Interviewer: A phenylalanine on one of the target's helices meets the CDR2 loop of our nanobody, while CDR3 reaches across neighbouring strands and helices. The target is an SRPBCC family protein from Bacillales.

Target: MIEWKEEVVIKQHIEKVWELFSEENKQRIMPKVESSKLVHEEPGMVGSKYVEKYREGKRVETYIVEVKGYEDLPHFKYKRISFVLAHAFEVDLSFQLEKISENETRFIYAGSNKGLNFVGKALMKLGGQKNNLKVVYEFLERVNNEALLEN

Starting nanobody: QVQLQESGGGLVQAGGSLRLSCAASGTLPGKVVFGWYRQAPGKERELVAGILNEDNKDYADSVKGRFTISRDNAKNTVYLQMNSLKPEDTAVYYCAVMSPFSGELGLIYIYWGQGTQVTVSS

Computed backbone of the complex, before any changes:
Amino acid sequence: MIEWKEEVVIKQHIEKVWELFSEENKQRIMPKVESSKLVHEEPGMVGSKYVEKYREGKRVETYIVEVKGYEDLPHFKYKRISFVLAHAFEVDLSFQLEKISENETRFIYAGSNKGLNFVGKALMKLGGQKNNLKVVYEFLERVNNEALLEN
Amino acid sequence: QVQLQESGGGLVQAGGSLRLSCAASGTLPGKVVFGWYRQAPGKERELVAGILNEDNKDYADSVKGRFTISRDNAKNTVYLQMNSLKPEDTAVYYCAVMSPFSGELGLIYIYWGQGTQVTVSS
Repeated sequence: MIEWKEEVVIKQHIEKVWELFSEENKQRIMPKVESSKLVHEEPGMVGSKYVEKYREGKRVETYIVEVKGYEDLPHFKYKRISFVLAHAFEVDLSFQLEKISENETRFIYAGSNKGLNFVGKALMKLGGQKNNLKVVYEFLERVNNEALLEN
Repeated sequence: QVQLQESGGGLVQAGGSLRLSCAASGTLPGKVVFGWYRQAPGKERELVAGILNEDNKDYADSVKGRFTISRDNAKNTVYLQMNSLKPEDTAVYYCAVMSPFSGELGLIYIYWGQGTQVTVSS
């Protein structure tokens, strides 16, 4: 299992940063997610499921995302999702926003990757913490850059 | 970019054997796991065998003792030797190359072949 928790302070209002985590803005922060369609809805979001298509060049991977946590408060936002790739590998992601001021938001990005079988465990062994952190920091930077494009 | 080409599929009688090959062309993104998957009509794609190297490989319970995965790193080719074939092994077989943490959000990259049909007649 690989785990991470990293943060960045974004010079933007929490509600503007939170807009990036809506379904209509998903491609701004996850540009390789080609589509995300609600297929099961639960009151309060937790348990809701989306079918997503992820494009890498000519390849499209399809997986089901389940919402595992959700909070939308004036000073605190939270979304946790999980999905399984290649029938071997579970990804669990959380996005947390904390209001610092009218013009500053703390974004905390955490997650884990867990091998469910031999292939998944072999992938975890190959990945290493350094390669994972590079991808994590690239995501933090993308969210920060996109948030600064808001009015 | 990696391209995968499967070969070796076909029609075979129950109890027979086939050897599937998967040639990877292009530059592999570092260390990878190769996998053979299969998908029968109306069923979900399932992992059949996976290999990191000759000392680190494993199989689905349904094929243990009958199938052998192997890898030739010099040729960037992975093989699936399928013995004692049964009608329930009938499926399209896909080669996959999986690379850890090379995509956005910590997602793996998965490169799929086009598939090769294996049909086992009774």

How should we read the results?

Designer: Every structure and effect on binding here is computed, not measured. Numbering is sequential along each chain, without an antibody scheme. Each variant is compared with the baseline, the best design so far.

Interviewer: Would the nanobody bind better or worse after V32I+L52Y+L107N?

Designer: Neither, it is predicted to be similar. In CDR3, Asn107 gives up leucine's contacts with the target's Tyr54, Phe83 and Leu85, so these seem dispensable here. Tyr52 in CDR2 still meets target Leu126, and Ile32 in CDR1 makes no lasting contact.

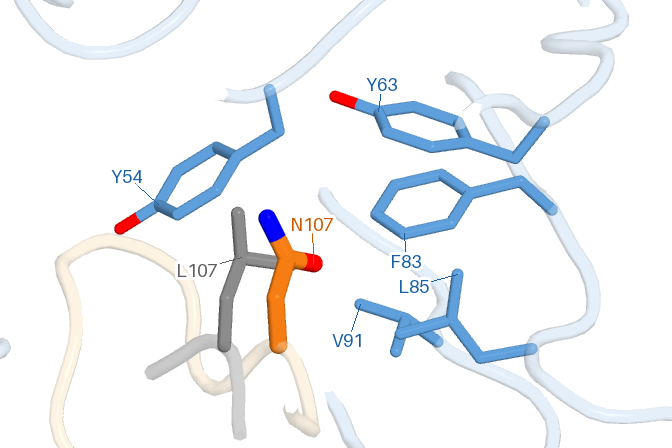
L107N near target Tyr54, Phe83 and Leu85, with the old side chain gray, the new one orange and target residues blue. Each close-up shows one of several predicted models, with close polar atoms joined by dashes; the text goes by what most predictions agree on, which may be fewer bonds.

Interviewer: Does N56D+E104G+Y109E hold the target more tightly?

Designer: Seemingly not; its predicted grip stays similar. Asp56 gains a salt bridge to target Lys125, Gly104 loses one to target Arg142, and Glu109 puts negative charge beside target Glu56. Gains and losses may cancel.

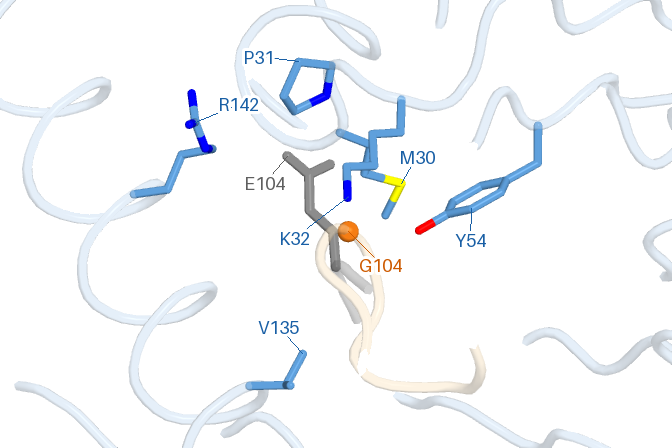
E104G near target Pro31, Lys32, Tyr54 and Arg142.

Interviewer: Should L105I be avoided?

Designer: Not necessarily; it's predicted to be neutral. Isoleucine, equally large and greasy, rests against the target's Met30 and Phe139 as leucine does.

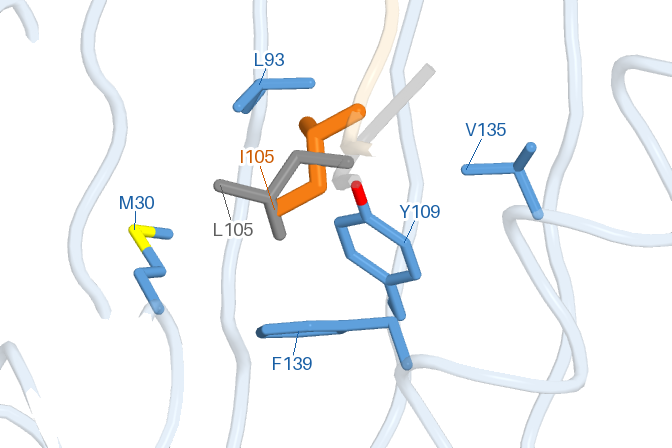
L105I near target Met30 and Phe139.

Interviewer: Rank D58E+M98E+I110L against the baseline: which binds more strongly?

Designer: The baseline, by prediction, and the variant has no reliable placement. Originally, Asp58 touches target Phe118, Ile110 meets target Ala86, and Met98 lies against target Val119 and Leu123. A charge on that greasy patch could be costly, though no change is isolated.

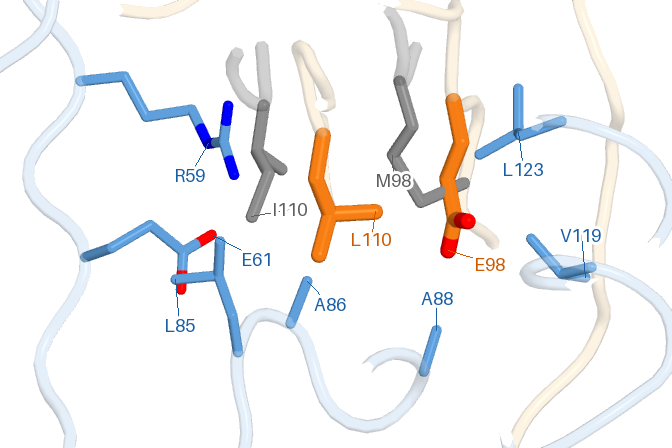
I110L and M98E near target Ala86, Val119 and Leu123.

Interviewer: Is binding better or worse after V32L+F101H+E104M?

Designer: It should be about the same in the model. His101 trades phenylalanine's contacts around target Met124 and Gly127 for target Glu56. Met104 loses the salt bridge but keeps a backbone hydrogen bond to target Tyr54, and Leu32 stays peripheral.

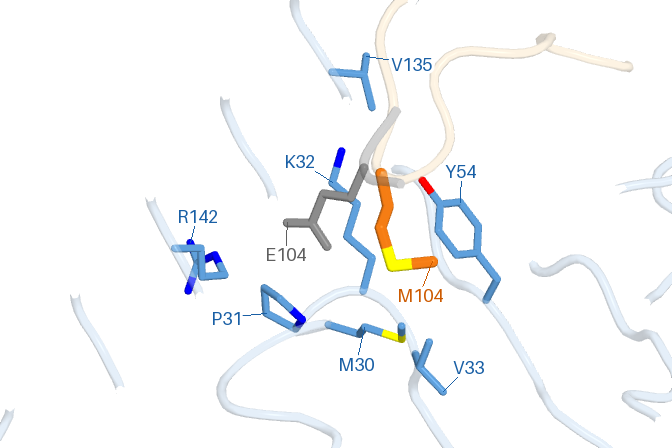
E104M near target Met30, Tyr54 and Arg142.

Interviewer: Does G50Y+L105V+I108L grip more tightly?

Designer: Seemingly not; its predicted grip loosens, and its position is uncertain. Gly50 in CDR2 only grazes target Phe118 and Val119, where tyrosine might not fit. The other changes reshape greasy CDR3 contacts, so the cause is unresolved.

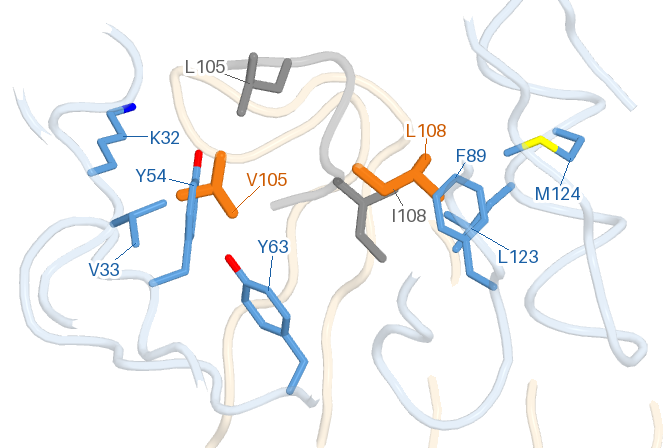
L105V and I108L near target Tyr54, Phe89 and Leu123, with the variant laid onto the earlier pose.

Interviewer: Should N56D alone be avoided?

Designer: Not necessarily; it's computed to be neutral. Asp56 stays against target Phe118 and pairs with target Lys125. Water may compete for those charges, leaving little gain.

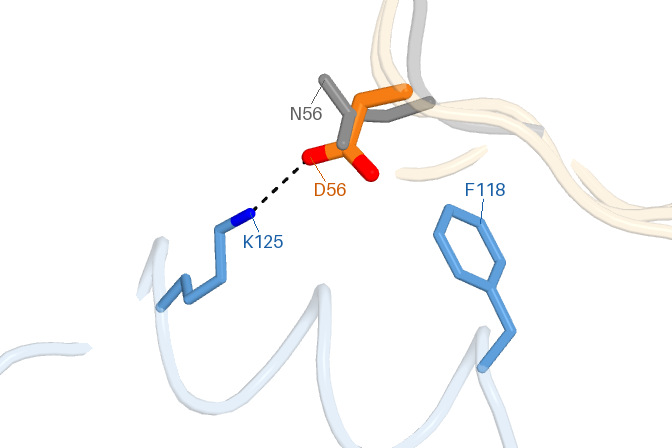
N56D near target Phe118 and Lys125.

Interviewer: Which binds more strongly, Y109F or the baseline?

Designer: Neither; the predictions look equivalent. Removing the hydroxyl costs a hydrogen bond to target Glu56, but the ring still touches it and also meets target Arg59. That bond appears optional.

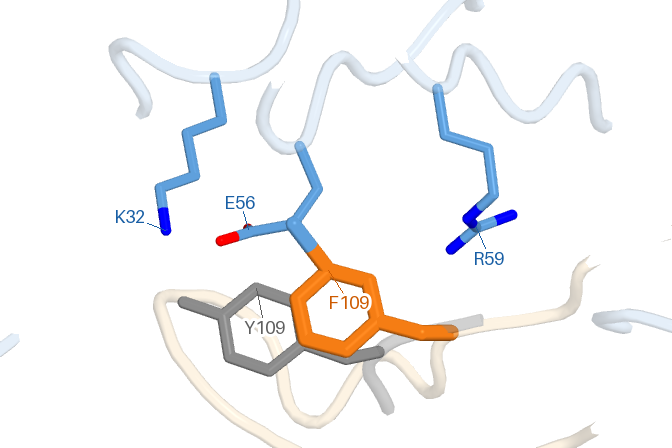
Y109F near target Glu56 and Arg59.

Interviewer: Would L52P+I108L+I110A bind better or worse?

Designer: Neither, as modelled. Pro52 shifts from target Leu126 to Ala122, and little Ala110 only brushes target Ala86. Leu108 preserves isoleucine's hydrophobic contacts with target Leu85, Phe89 and Leu123.

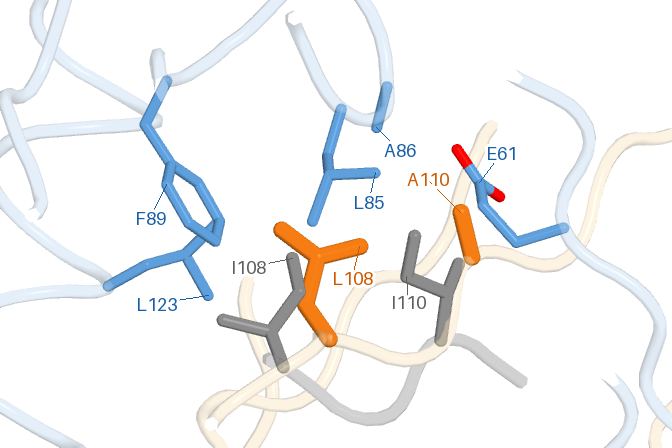
I108L and I110A near target Leu85, Ala86, Phe89 and Leu123.

Interviewer: Does D58P+Y109V+Y111V hold on more tightly?

Designer: Seemingly not; the predicted hold weakens, with no dependable pose. Valines replace the CDR3 rings lying against target Glu56 and Arg59, while proline may distort the backbone beside target Phe118. Either could matter.

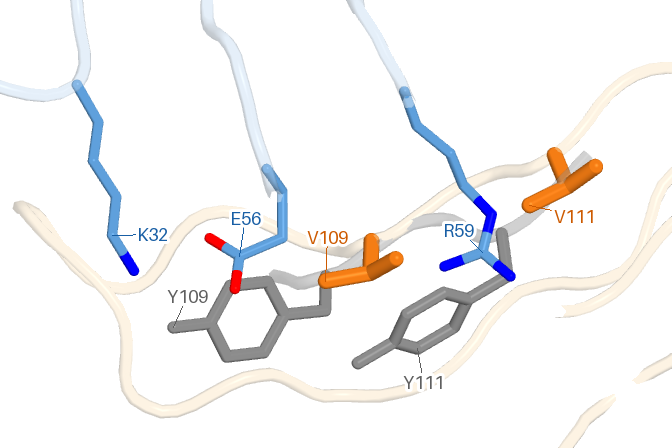
Y109V and Y111V near target Glu56 and Arg59.

Interviewer: Should F101R+L105I+I110V be avoided?

Designer: No, it boosts predicted binding and becomes the baseline. Arg101 leaves phenylalanine's site for a salt bridge with target Glu56, despite the target's positive Lys32 and Arg59 nearby. Ile105 moves to target Trp4, Val135 and Val136, while Val110 stays on target Ala86. Since L105I alone is neutral, the new charge pair is a plausible but unproven contributor.

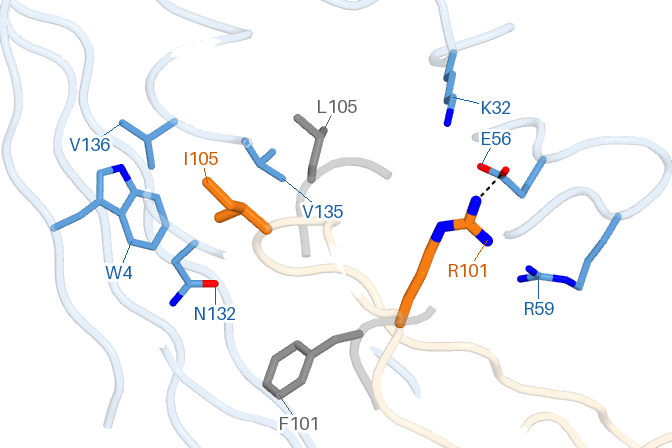
F101R and L105I near target Trp4, Glu56 and Val135, with the old binder laid onto the new pose.

Interviewer: How does S99G+S102R+G106Y rank against that baseline?

Designer: The variant appears stronger in the prediction, and all three changes carry forward. Two small, scarcely engaged CDR3 residues grow: Arg102 lies on target Val135 and pairs with Glu138, while Tyr106 meets the target's Tyr54, Tyr63, Phe83 and Leu85. Gly99, like serine, only skims target Leu123. Added packing and charge pairing probably both help.

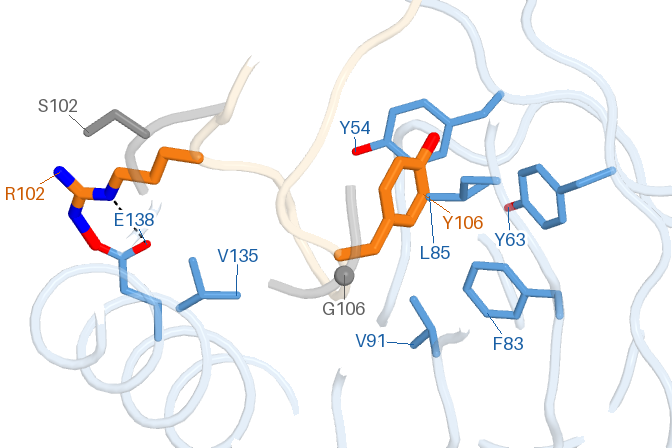
G106Y and S102R near target Tyr54, Phe83, Val135 and Glu138.

Interviewer: Would binding be better or worse after L107T+I108L+Y111K?

Designer: Worse, the model suggests. Leu107 now sits on target Asn132 and Val135, whereas threonine moves to target Tyr54. Leu108 keeps the same partners. Lys111 largely loses tyrosine's contact with target Arg59, perhaps through repulsion, though the changes can't be separated.

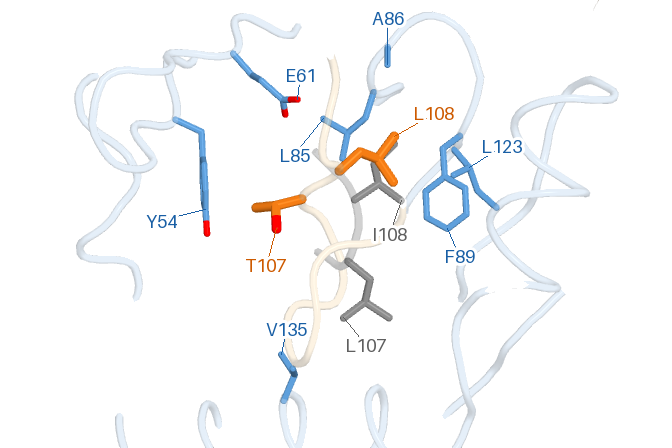
I108L and L107T near target Tyr54, Leu85, Phe89 and Val135.

Interviewer: Does L107S grip more tightly?

Designer: Seemingly yes, by prediction, so it joins the baseline. Serine itself hardly touches the target, but its neighbours rearrange. Tyr106 takes over leucine's place on target Asn132 and Val135 and hydrogen-bonds to the backbone of target Gly127. Arg101 pairs with target Glu61, and Glu104 bonds to target Tyr54. Serine may let this particular loop settle; the asparagine and threonine variants, which show no gain, differ elsewhere too.

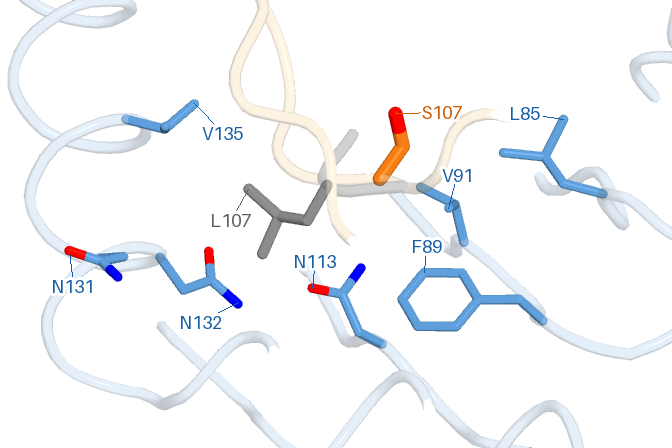
L107S near target Leu85, Phe89, Asn132 and Val135.

Interviewer: Should K31R+Y106R+I108V be avoided?

Designer: Yes, predicted binding drops. Arg106 abandons tyrosine's helix contacts for target Tyr54, Tyr63 and Phe83, and pairs with target Glu52. Arg31 and Val108 keep their partners, but Glu104 leaves target Met30 and Pro31. The new salt bridge apparently doesn't make up for the rearrangement.

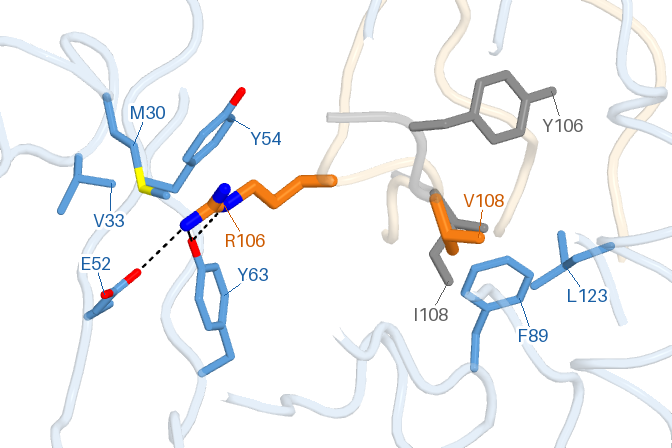
Y106R and I108V near target Glu52, Tyr54 and Phe89, with the old binder laid onto the new pose.

Interviewer: Which binds more strongly, N56Y+K57R+E104Y or the baseline?

Designer: The baseline, by a wide predicted margin. In CDR2, Tyr56 adds contacts with target Ala122 and Lys125, and Arg57 stays marginal. Tyr104 touches target Pro31 and Phe139 but loses glutamate's hydrogen bonds to target Tyr54 and the Lys32 backbone. Earlier variants tolerate losing Glu104, so it may matter only in the remodelled loop.

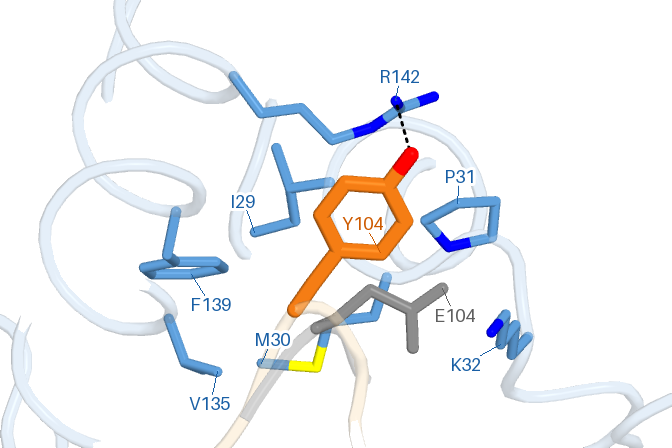
E104Y near target Pro31, Lys32 and Phe139.

Interviewer: Is binding better or worse after R102G+E104S+Y106G?

Designer: Far worse, as computed. Gly102 loses the salt bridge to target Glu138, Gly106 gives up the ring's helix contacts, and Ser104 swaps glutamate's partners for the target's Leu93 and Tyr109. Arg101 also switches from target Glu61 to Glu56. Stripping several side chains probably unseats the loop.

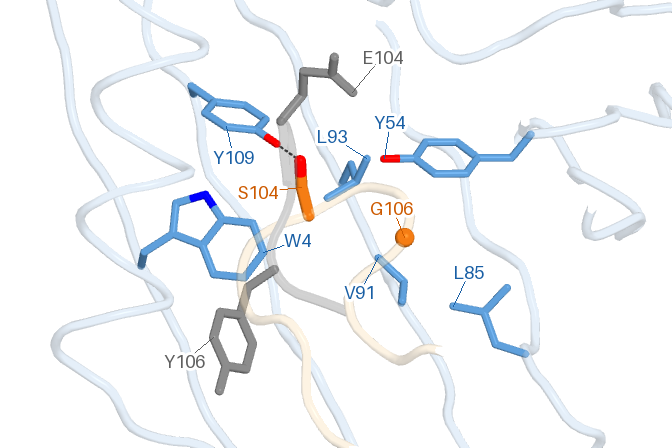
E104S and Y106G near target Tyr54, Leu93 and Tyr109, with the old binder laid onto the new pose.

Interviewer: Which design comes out best overall?

Designer: The one carrying S99G+F101R+S102R+L105I+G106Y+L107S+I110V, all in CDR3. It is predicted to bind far better than the start, with a confidently modelled interface.

Its sequence: QVQLQESGGGLVQAGGSLRLSCAASGTLPGKVVFGWYRQAPGKERELVAGILNEDNKDYADSVKGRFTISRDNAKNTVYLQMNSLKPEDTAVYYCAVMGPRRGEIYSIYVYWGQGTQVTVSS

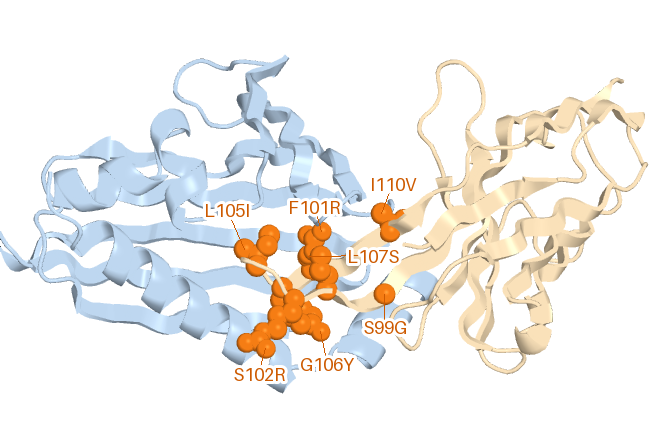
The whole final complex, with the target pale blue, the binder pale orange and the changed side chains as orange spheres.

Interviewer: What does this target want from a binder?

Designer: The predictions favor a CDR3 that combines greasy packing with well-placed charges. Hydrophobic Met98 and Ile108 cover the target's Val119, Leu123, Leu85 and Phe89, and Ile105 meets its Phe83 and Leu93. Arginines at 101 and 102 reach target Glu61 and Glu138, while Glu104 accepts hydrogen bonds from target Tyr54 and the Lys32 backbone. Position 106 suits a tyrosine against the helix, with a small serine beside it at 107.

They disfavor replacing Glu104 or Tyr106 in this loop, putting charge at 98, and removing the ring at 111, although each warning comes from combined changes. Extra salt bridges alone promise little: only those that accompany a well-seated loop seem to help.